# Editing a nanobody against GroES

The target was the bacterial co-chaperonin GroES: MMADKLNVTPLHDRVIVKPAPAEEKTSSGLIIPDTAKEKPQRGTVVAAGPGKKDEPVTVKEGDTVLYGKYAGTEIQIDGNDYLIMRESDILAIV

The starting nanobody, numbered sequentially along its chain: QVQLVESGGGLVQAGGTLKLSCAASGSIASIDLMAWYRQAPGKQRELVASILRDGYPLYADSVKGRFTISKDNAENTLYLRMNSLKPEDTAVYYCKAGLLVGGRRLRYWGQGTQVTVSS

Here is the predicted structure of the unmutated complex.
């Protein structure tokens, strides 16, 4: 049995996050908050580096995390958009 | 407004080596990622390797140890050195630049360069 895993393995303190879909559950008439740039974003960790011996990475695959709107760098893997970021860019595990 | 021009593709025997180049020009100051993707006939485009602005590399597991991504910041040129090539590496290789400009994430692609690895 294999874990759900991308065909890439981040190193050190890098974490790959799948951003959550926009929080819009209502019909097209409702407004997504215009302050999304300032609000934390939510996503799921899909891969995490091992960290260093003295500084382990504490987020794990499957964790739901909050991060800043501009955190991370967009990368496309297998046709899906992800963000790669440092663990320090993660604000919270929720 | 970023232009990407790939070169260096060609025909090589299995076990051989190629070096791909991708010259970037235009509004390149906001590039935060450059990457190589490849697409074989009948397959989806897949990530081969990427490099972040700070030089952090990420490789597909299938090429790790055989391919090396690098970037010459003075020349604004991305490279992919491909060693120990296999027929499975046959594909069109595309250069990609990712940018964050004014809060928007933008993507630019090159035209692609053909790599063919014969048995």

All structures were predicted, and each edit's effect on binding was computed rather than measured.

## Trial 1: S30N+L100R+R105F

In the binder's CDR3, L100 rested on target Y70, while R105 hydrogen-bonded to the backbone of target A71 and G72 and lay against E74. S30, in CDR1, had no lasting contact.

The combination was computed to be favorable and became the current lead. R100 kept target Y70 and bonded to the G72 backbone, while F105 covered target T73, E74 and L83. N30 made no lasting contact, and binder D32 and L52 lost their hold on target T73. Arginine at 100 plausibly took over backbone bonding in the target loop, leaving an aromatic ring to cover the adjoining strands.

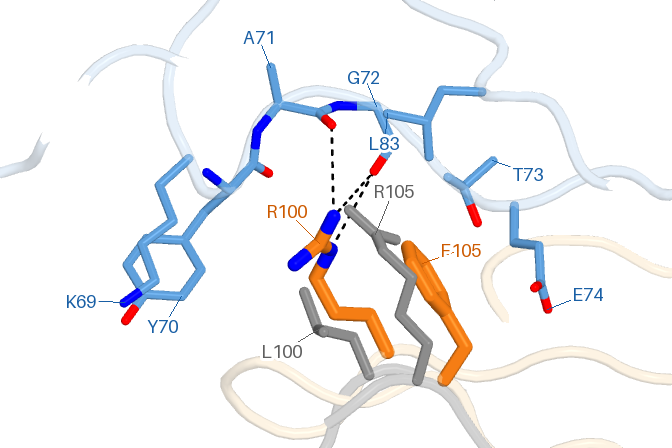
R105F and L100R near target Y70, G72, T73, E74 and L83, with old side chains gray, new ones orange and target residues blue. Here and below, any dashes link polar atoms that lie close in one sampled model; the text follows the consensus of the predictions, so the two can differ.

## Trial 2: L33V+Y59G+G103A

Binder L33, in CDR1, sat against target I75. Y59 in CDR2 only grazed target N7, V8 and T9, and G103 in CDR3 grazed target Y70.

A large predicted loss followed, and the complex could not be modelled reliably. Valine is shorter than leucine and may have fallen short of target I75, but this trial could not separate the edits.

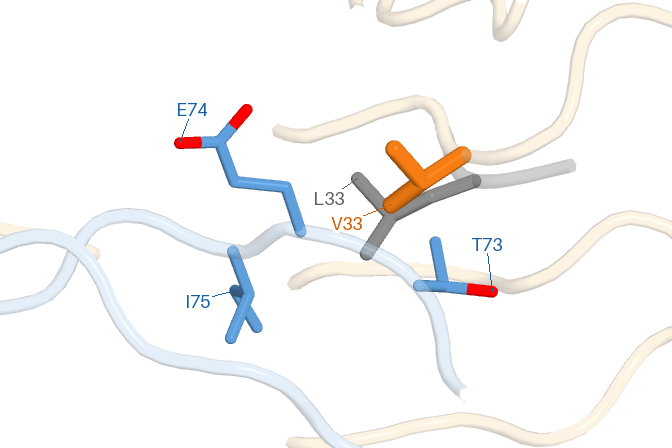
L33V beside target T73, E74 and I75.

## Trial 3: D54Q+Y56T+R100Y

In the binder's CDR2, D54 formed salt bridges with target R14 and R86. Y56 bonded to the target L11 backbone and lay against L11, R14 and I84. Binder R100 engaged target Y70 and G72.

The set was computed to be strongly unfavorable, with no dependable placement. Glutamine lacks aspartate's charge, threonine lacks tyrosine's ring, and tyrosine lacks arginine's flexible, charged tip. Any of these could have mattered.

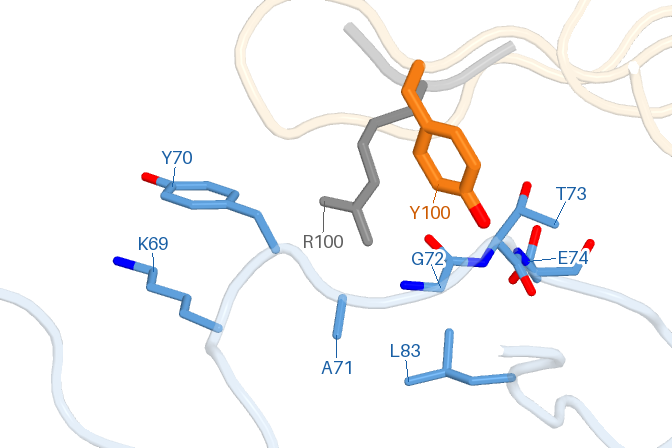
R100Y near target Y70, A71 and G72, with the variant laid onto the earlier design's pose.

## Trial 4: L33M+L58F+R100E

Binder L33 met target I75, L58 in CDR2 met target V8, and R100 met the target loop at Y70 and G72.

The predicted loss was large, and the binding geometry became uncertain. Both leucine replacements were hydrophobic but differently shaped. Glutamate may also have been at fault, since it cannot donate hydrogen bonds to backbone carbonyls as arginine can.

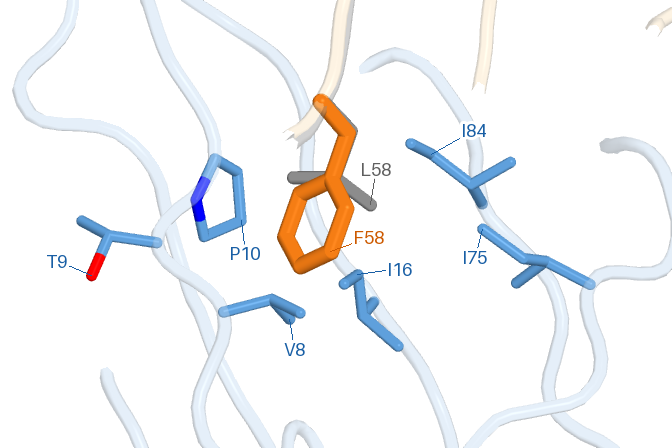
L58F near target V8, T9 and P10, overlaid on the earlier design's pose.

## Trial 5: D32H+R100W

Binder D32, in CDR1, only brushed target T73, whereas R100 lay on target Y70 and bonded to the G72 backbone.

This pair brought a large predicted loss and no trustworthy model of the complex. Rigid tryptophan may have been unable to follow arginine's path to the target backbone, though histidine could have contributed.

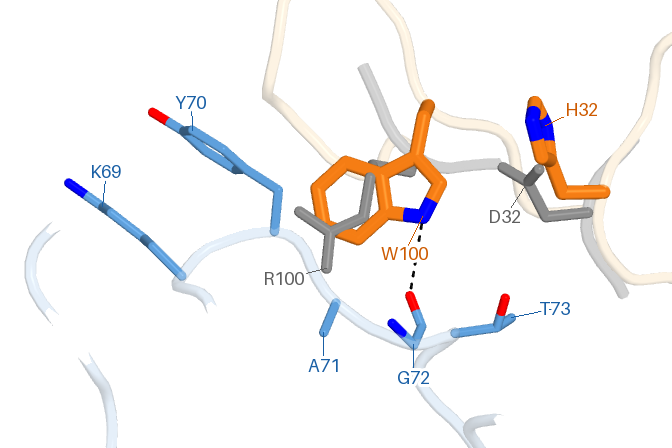
R100W and D32H near target Y70, G72 and T73.

## Trial 6: L33V+Y59G

Binder L33 rested against target I75, and Y59 skimmed target N7, V8 and T9.

The pair was computed to be strongly unfavorable, again without a reliable placement. G103A was therefore not needed for the loss in trial 2. Suspicion fell on L33V, which altered the firmer contact.

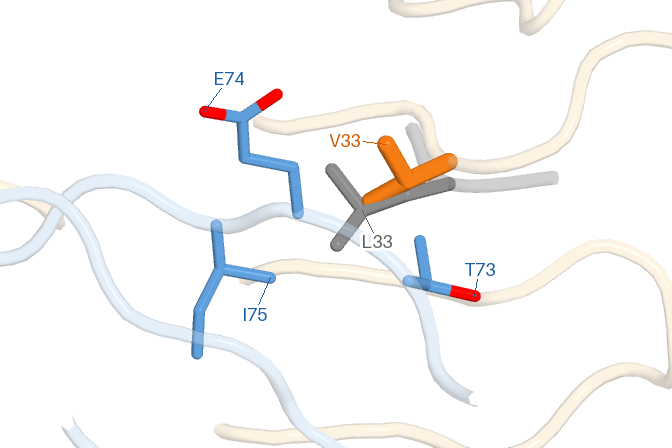
L33V with target T73, E74 and I75.

## Trial 7: L52R+L58V

In the binder's CDR2, L52 leaned on target I84 and L58 on target V8.

The result was a large predicted loss, with the binder's position unresolved. Arginine would have brought positive charge to a hydrophobic spot near target R14 and R86, and valine would have shortened the reach to V8. Either was a plausible cause.

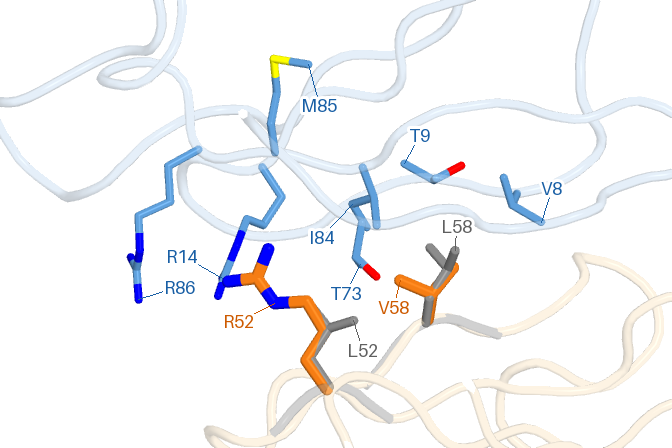
L58V and L52R near target V8, R14, I84 and R86, placed on the earlier design's pose.

## Trial 8: L106E+R107N

In the binder's CDR3, L106 had no persistent contact, and R107 formed a salt bridge with target E74.

These edits were computed to be unfavorable. E106 made no persistent contact either, N107 hydrogen-bonded to target E74, and binder L52 regained target T73. Removing a positive charge while adding a negative one may have suited the area around acidic target E74 and D81 poorly.

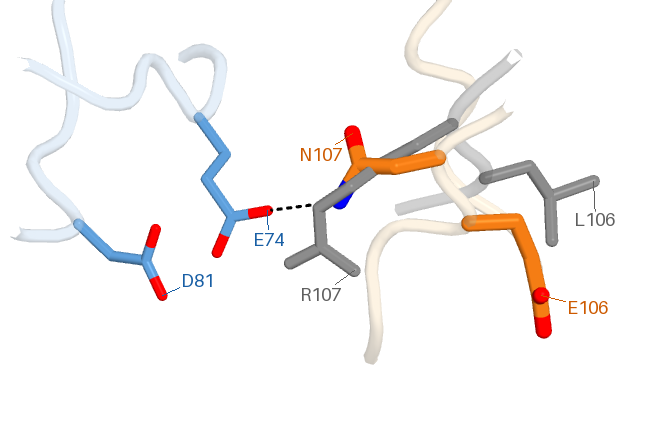
R107N and L106E near target E74 and D81.

## Trial 9: L33I+G102R

Binder L33 touched target I75, while G102 in CDR3 made only glancing contact with target Y70.

The predicted loss was large, and no credible arrangement emerged. Isoleucine matches leucine in size but branches closer to the backbone, which may have spoiled the fit. Alternatively, arginine may have crowded or stiffened the loop at 102.

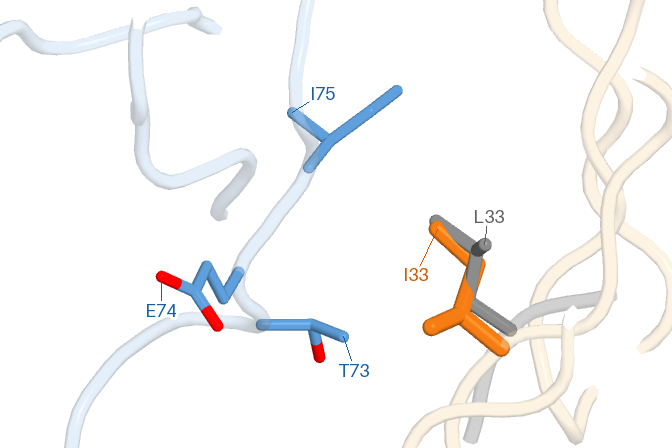
L33I beside target T73, E74 and I75.

## Trial 10: Y56F+R100D+R107Q

Binder Y56 lay across target L11, R14 and I84 and bonded to the L11 backbone. Binder R100 held target Y70 and G72, and R107 paired with target E74.

Together the edits were computed to be strongly unfavorable, leaving the docking uncertain. Phenylalanine lacks tyrosine's hydrogen-bonding hydroxyl, and both arginines were gone, so several polar interactions were probably lost at once.

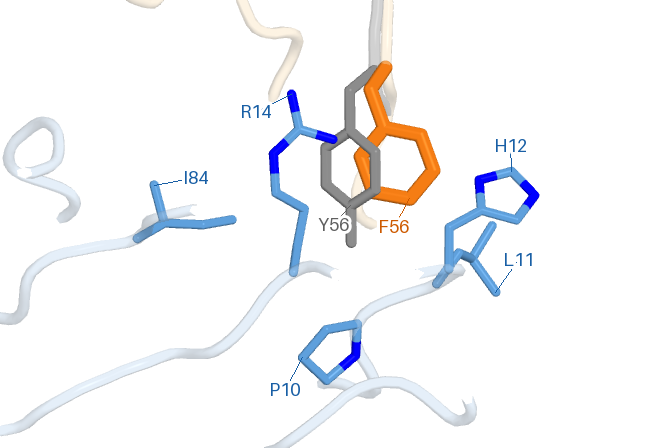
Y56F near target L11, R14 and I84, superimposed on the earlier design's pose.

## Trial 11: L33K+L58D

Binder L33 and L58 made hydrophobic contacts with target I75 and V8, respectively.

A large predicted loss resulted, without a dependable structure for the complex. Charged groups give up favorable contact with water when pressed against nonpolar side chains, a likely cost at either position.

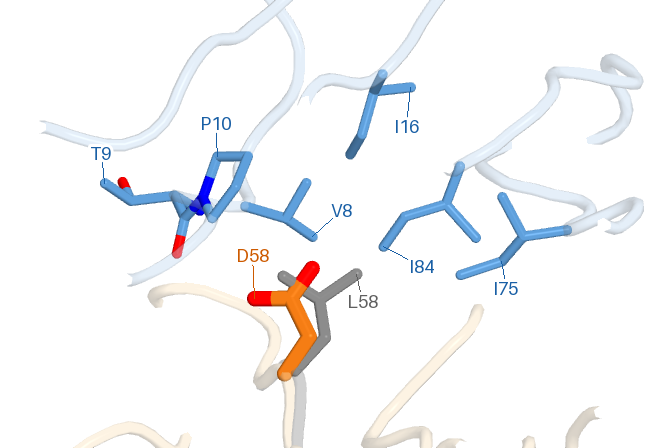
L58D near target V8, T9 and P10, laid onto the earlier design's pose.

## Trial 12: L52Y+Y59Q+F105T

Binder L52 met target I84, Y59 lightly touched target N7, V8 and T9, and F105 covered target T73, E74 and L83.

This variant was computed to be strongly unfavorable and could not be placed with confidence. Threonine may have covered too little of the target strands, or tyrosine may have been too bulky at 52.

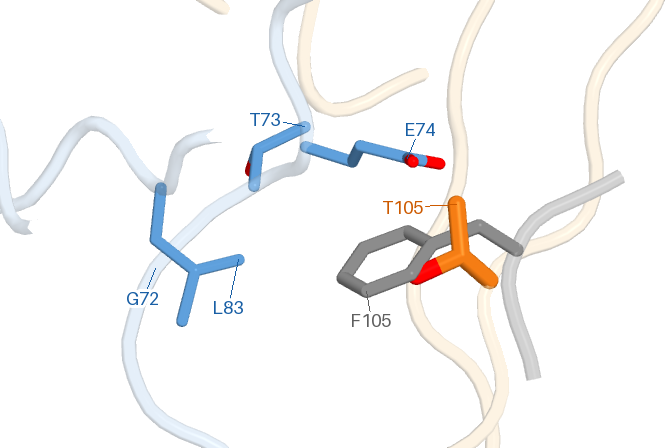
F105T near target T73, E74 and L83.

## Trial 13: R100D+R107N

Binder R100 contacted target Y70 and the G72 backbone, and R107 was salt-bridged to target E74.

The predicted loss was large, with no reliable binding geometry. R107N had been part of a milder loss in trial 8, so R100D was the likelier cause. Short, acidic aspartate could hardly have reproduced arginine's backbone bonding.

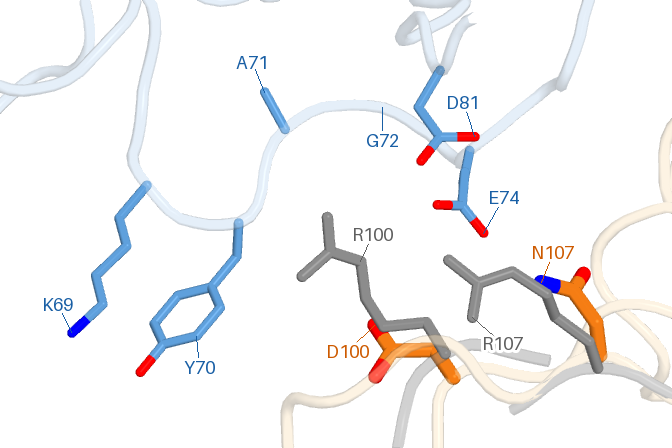
R100D and R107N near target Y70, G72, E74 and D81, overlaid on the earlier design's pose.

## Trial 14: Y59G+G103A

Binder Y59 grazed target N7, V8 and T9, and G103 grazed target Y70.

The pair gave a predicted gain and was carried into the current lead. G59 brushed target N7 and V8, and A103 brushed target K69 and Y70. Such light contacts did not explain the gain. However, this variant differed from trial 2 only in keeping binder L33, which tied that earlier loss to L33V.

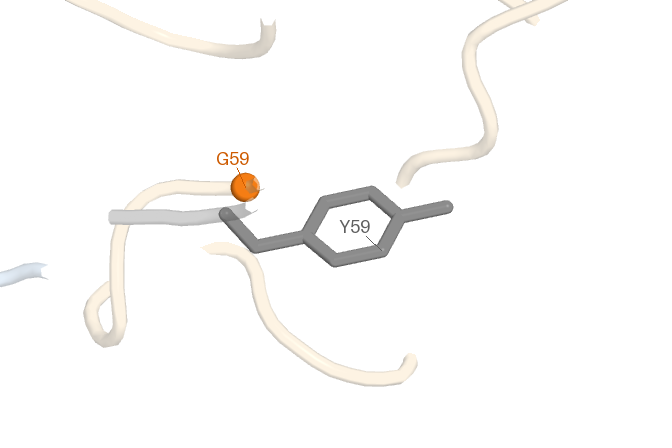
Y59G, with no target residue close enough to be drawn.

## Trial 15: A103G+F105R+R107K

Binder A103 skimmed target K69 and Y70, and F105 covered target T73, E74 and L83. In the current lead, binder R107 bridged to both target E74 and D81.

The combination was computed to be unfavorable. G103 grazed only target Y70. R105 lay against target E74 and bonded to the A71 backbone, a bond that binder R100 lost. K107 paired only with target D81. The arginines at 100 and 105 may have competed for the same backbone, while the ring's cover of target T73 and L83 was given up.

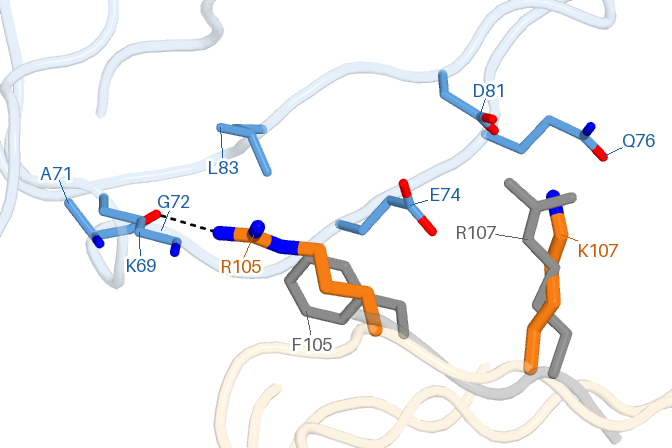
F105R and R107K near target A71, E74, D81 and L83.

## Trial 16: S50F+P57I

In the binder's CDR2, S50 scarcely reached target I75, and P57 had no lasting contact.

The edits produced a predicted gain and joined the current lead. F50 settled against target I75 and I84, while I57 only brushed target L11. Binder L58 gained target T9 and P10, and framework Q44 gained target D78. Binder L47 lost target I75, and F105 lost target L83. The new ring probably filled hydrophobic space that serine had left open, although removing proline may also have let CDR2 adjust.

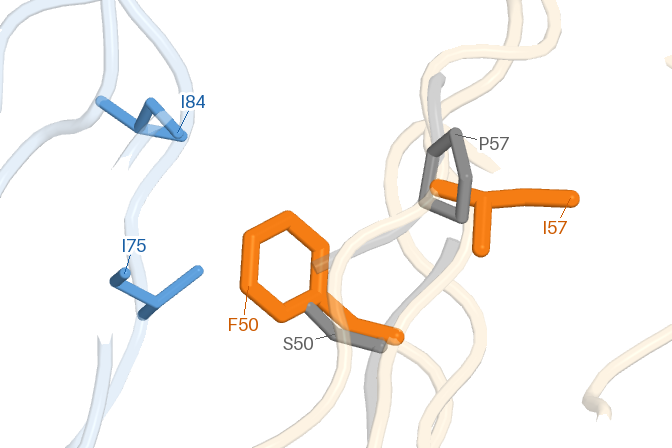
S50F and P57I near target I75 and I84.

## Trial 17: L33D+F105G

Binder L33 now lay against target T73 and I75, and F105 against target T73 and E74.

This pair was computed to be strongly unfavorable. D33 kept only target T73, and G105 hardly touched target E74. Binder L52 lost target I84, and L58 lost target T9 and P10. Binder D32 gained a hydrogen bond to target T73 and L47 regained target I75, but these did not compensate. Stripping hydrophobic cover from this strand likely loosened the wider interface.

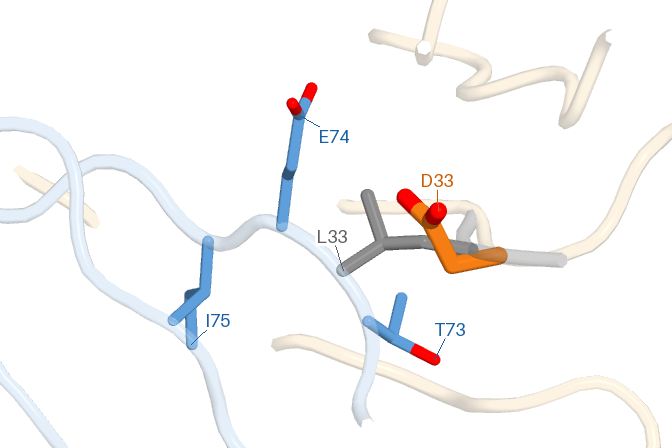
L33D beside target T73, E74 and I75.

## Trial 18: A103P+R107N

Binder A103 rested on target K69, and R107 formed salt bridges with target E74 and D81.

Predicted binding was essentially unchanged, and the current lead was kept. P103 lay against target K69 and Y70, N107 only grazed target E74, and binder D61 lost a backbone hydrogen bond to target N7. Either proline's added contact offset the missing salt bridges, or those bridges contributed little.

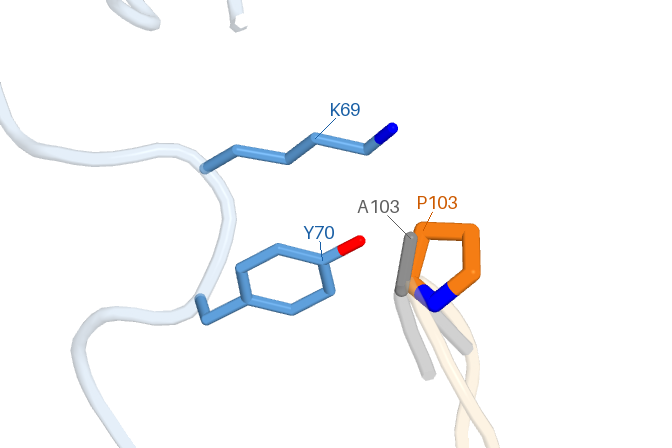
A103P near target K69 and Y70.

## The final design

The best design came from trial 16 and carried S30N+S50F+P57I+Y59G+L100R+G103A+R105F. It showed a large predicted gain over the start, with a moderately confident modelled interface.

Its sequence: QVQLVESGGGLVQAGGTLKLSCAASGSIANIDLMAWYRQAPGKQRELVAFILRDGYILGADSVKGRFTISKDNAENTLYLRMNSLKPEDTAVYYCKAGLRVGARFLRYWGQGTQVTVSS

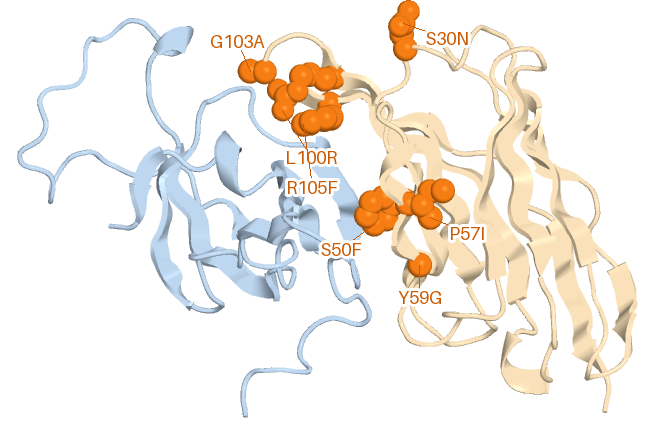
The final complex, with the target pale blue, the binder pale orange and side chains that differ from the start as orange spheres.

## What GroES wants from a binder

The predictions favored hydrophobic cover of the target strands at T73, E74, I75 and I84, supplied by binder L33, F50, L52 and F105. The clearest evidence was for leucine at 33: valine was computed to be strongly unfavorable, and every other replacement accompanied a large predicted loss. Binder leucine at 58 suited the target loop from V8 to L11.

At target Y70, A71 and G72, the predictions favored a long hydrogen-bond donor, binder R100. Acidic and aromatic replacements all accompanied large predicted losses, though none was tested alone.

The favored designs also kept acidic binder D54 facing target R14 and R86, and binder Y56 offering its ring and hydroxyl near target L11. Binder R107 complemented target E74 and D81 but appeared replaceable alongside A103P. Binder framework residues Y37, Q44 and D61 bonded to the target backbone at Q76, D78 and N7, respectively, and were never edited.

The predictions argued for avoiding charge or altered shape at binder 33, 52 and 58, small side chains at 105, and the loss of arginine at 100. Because the edits came in groups, most of these preferences remained inferences.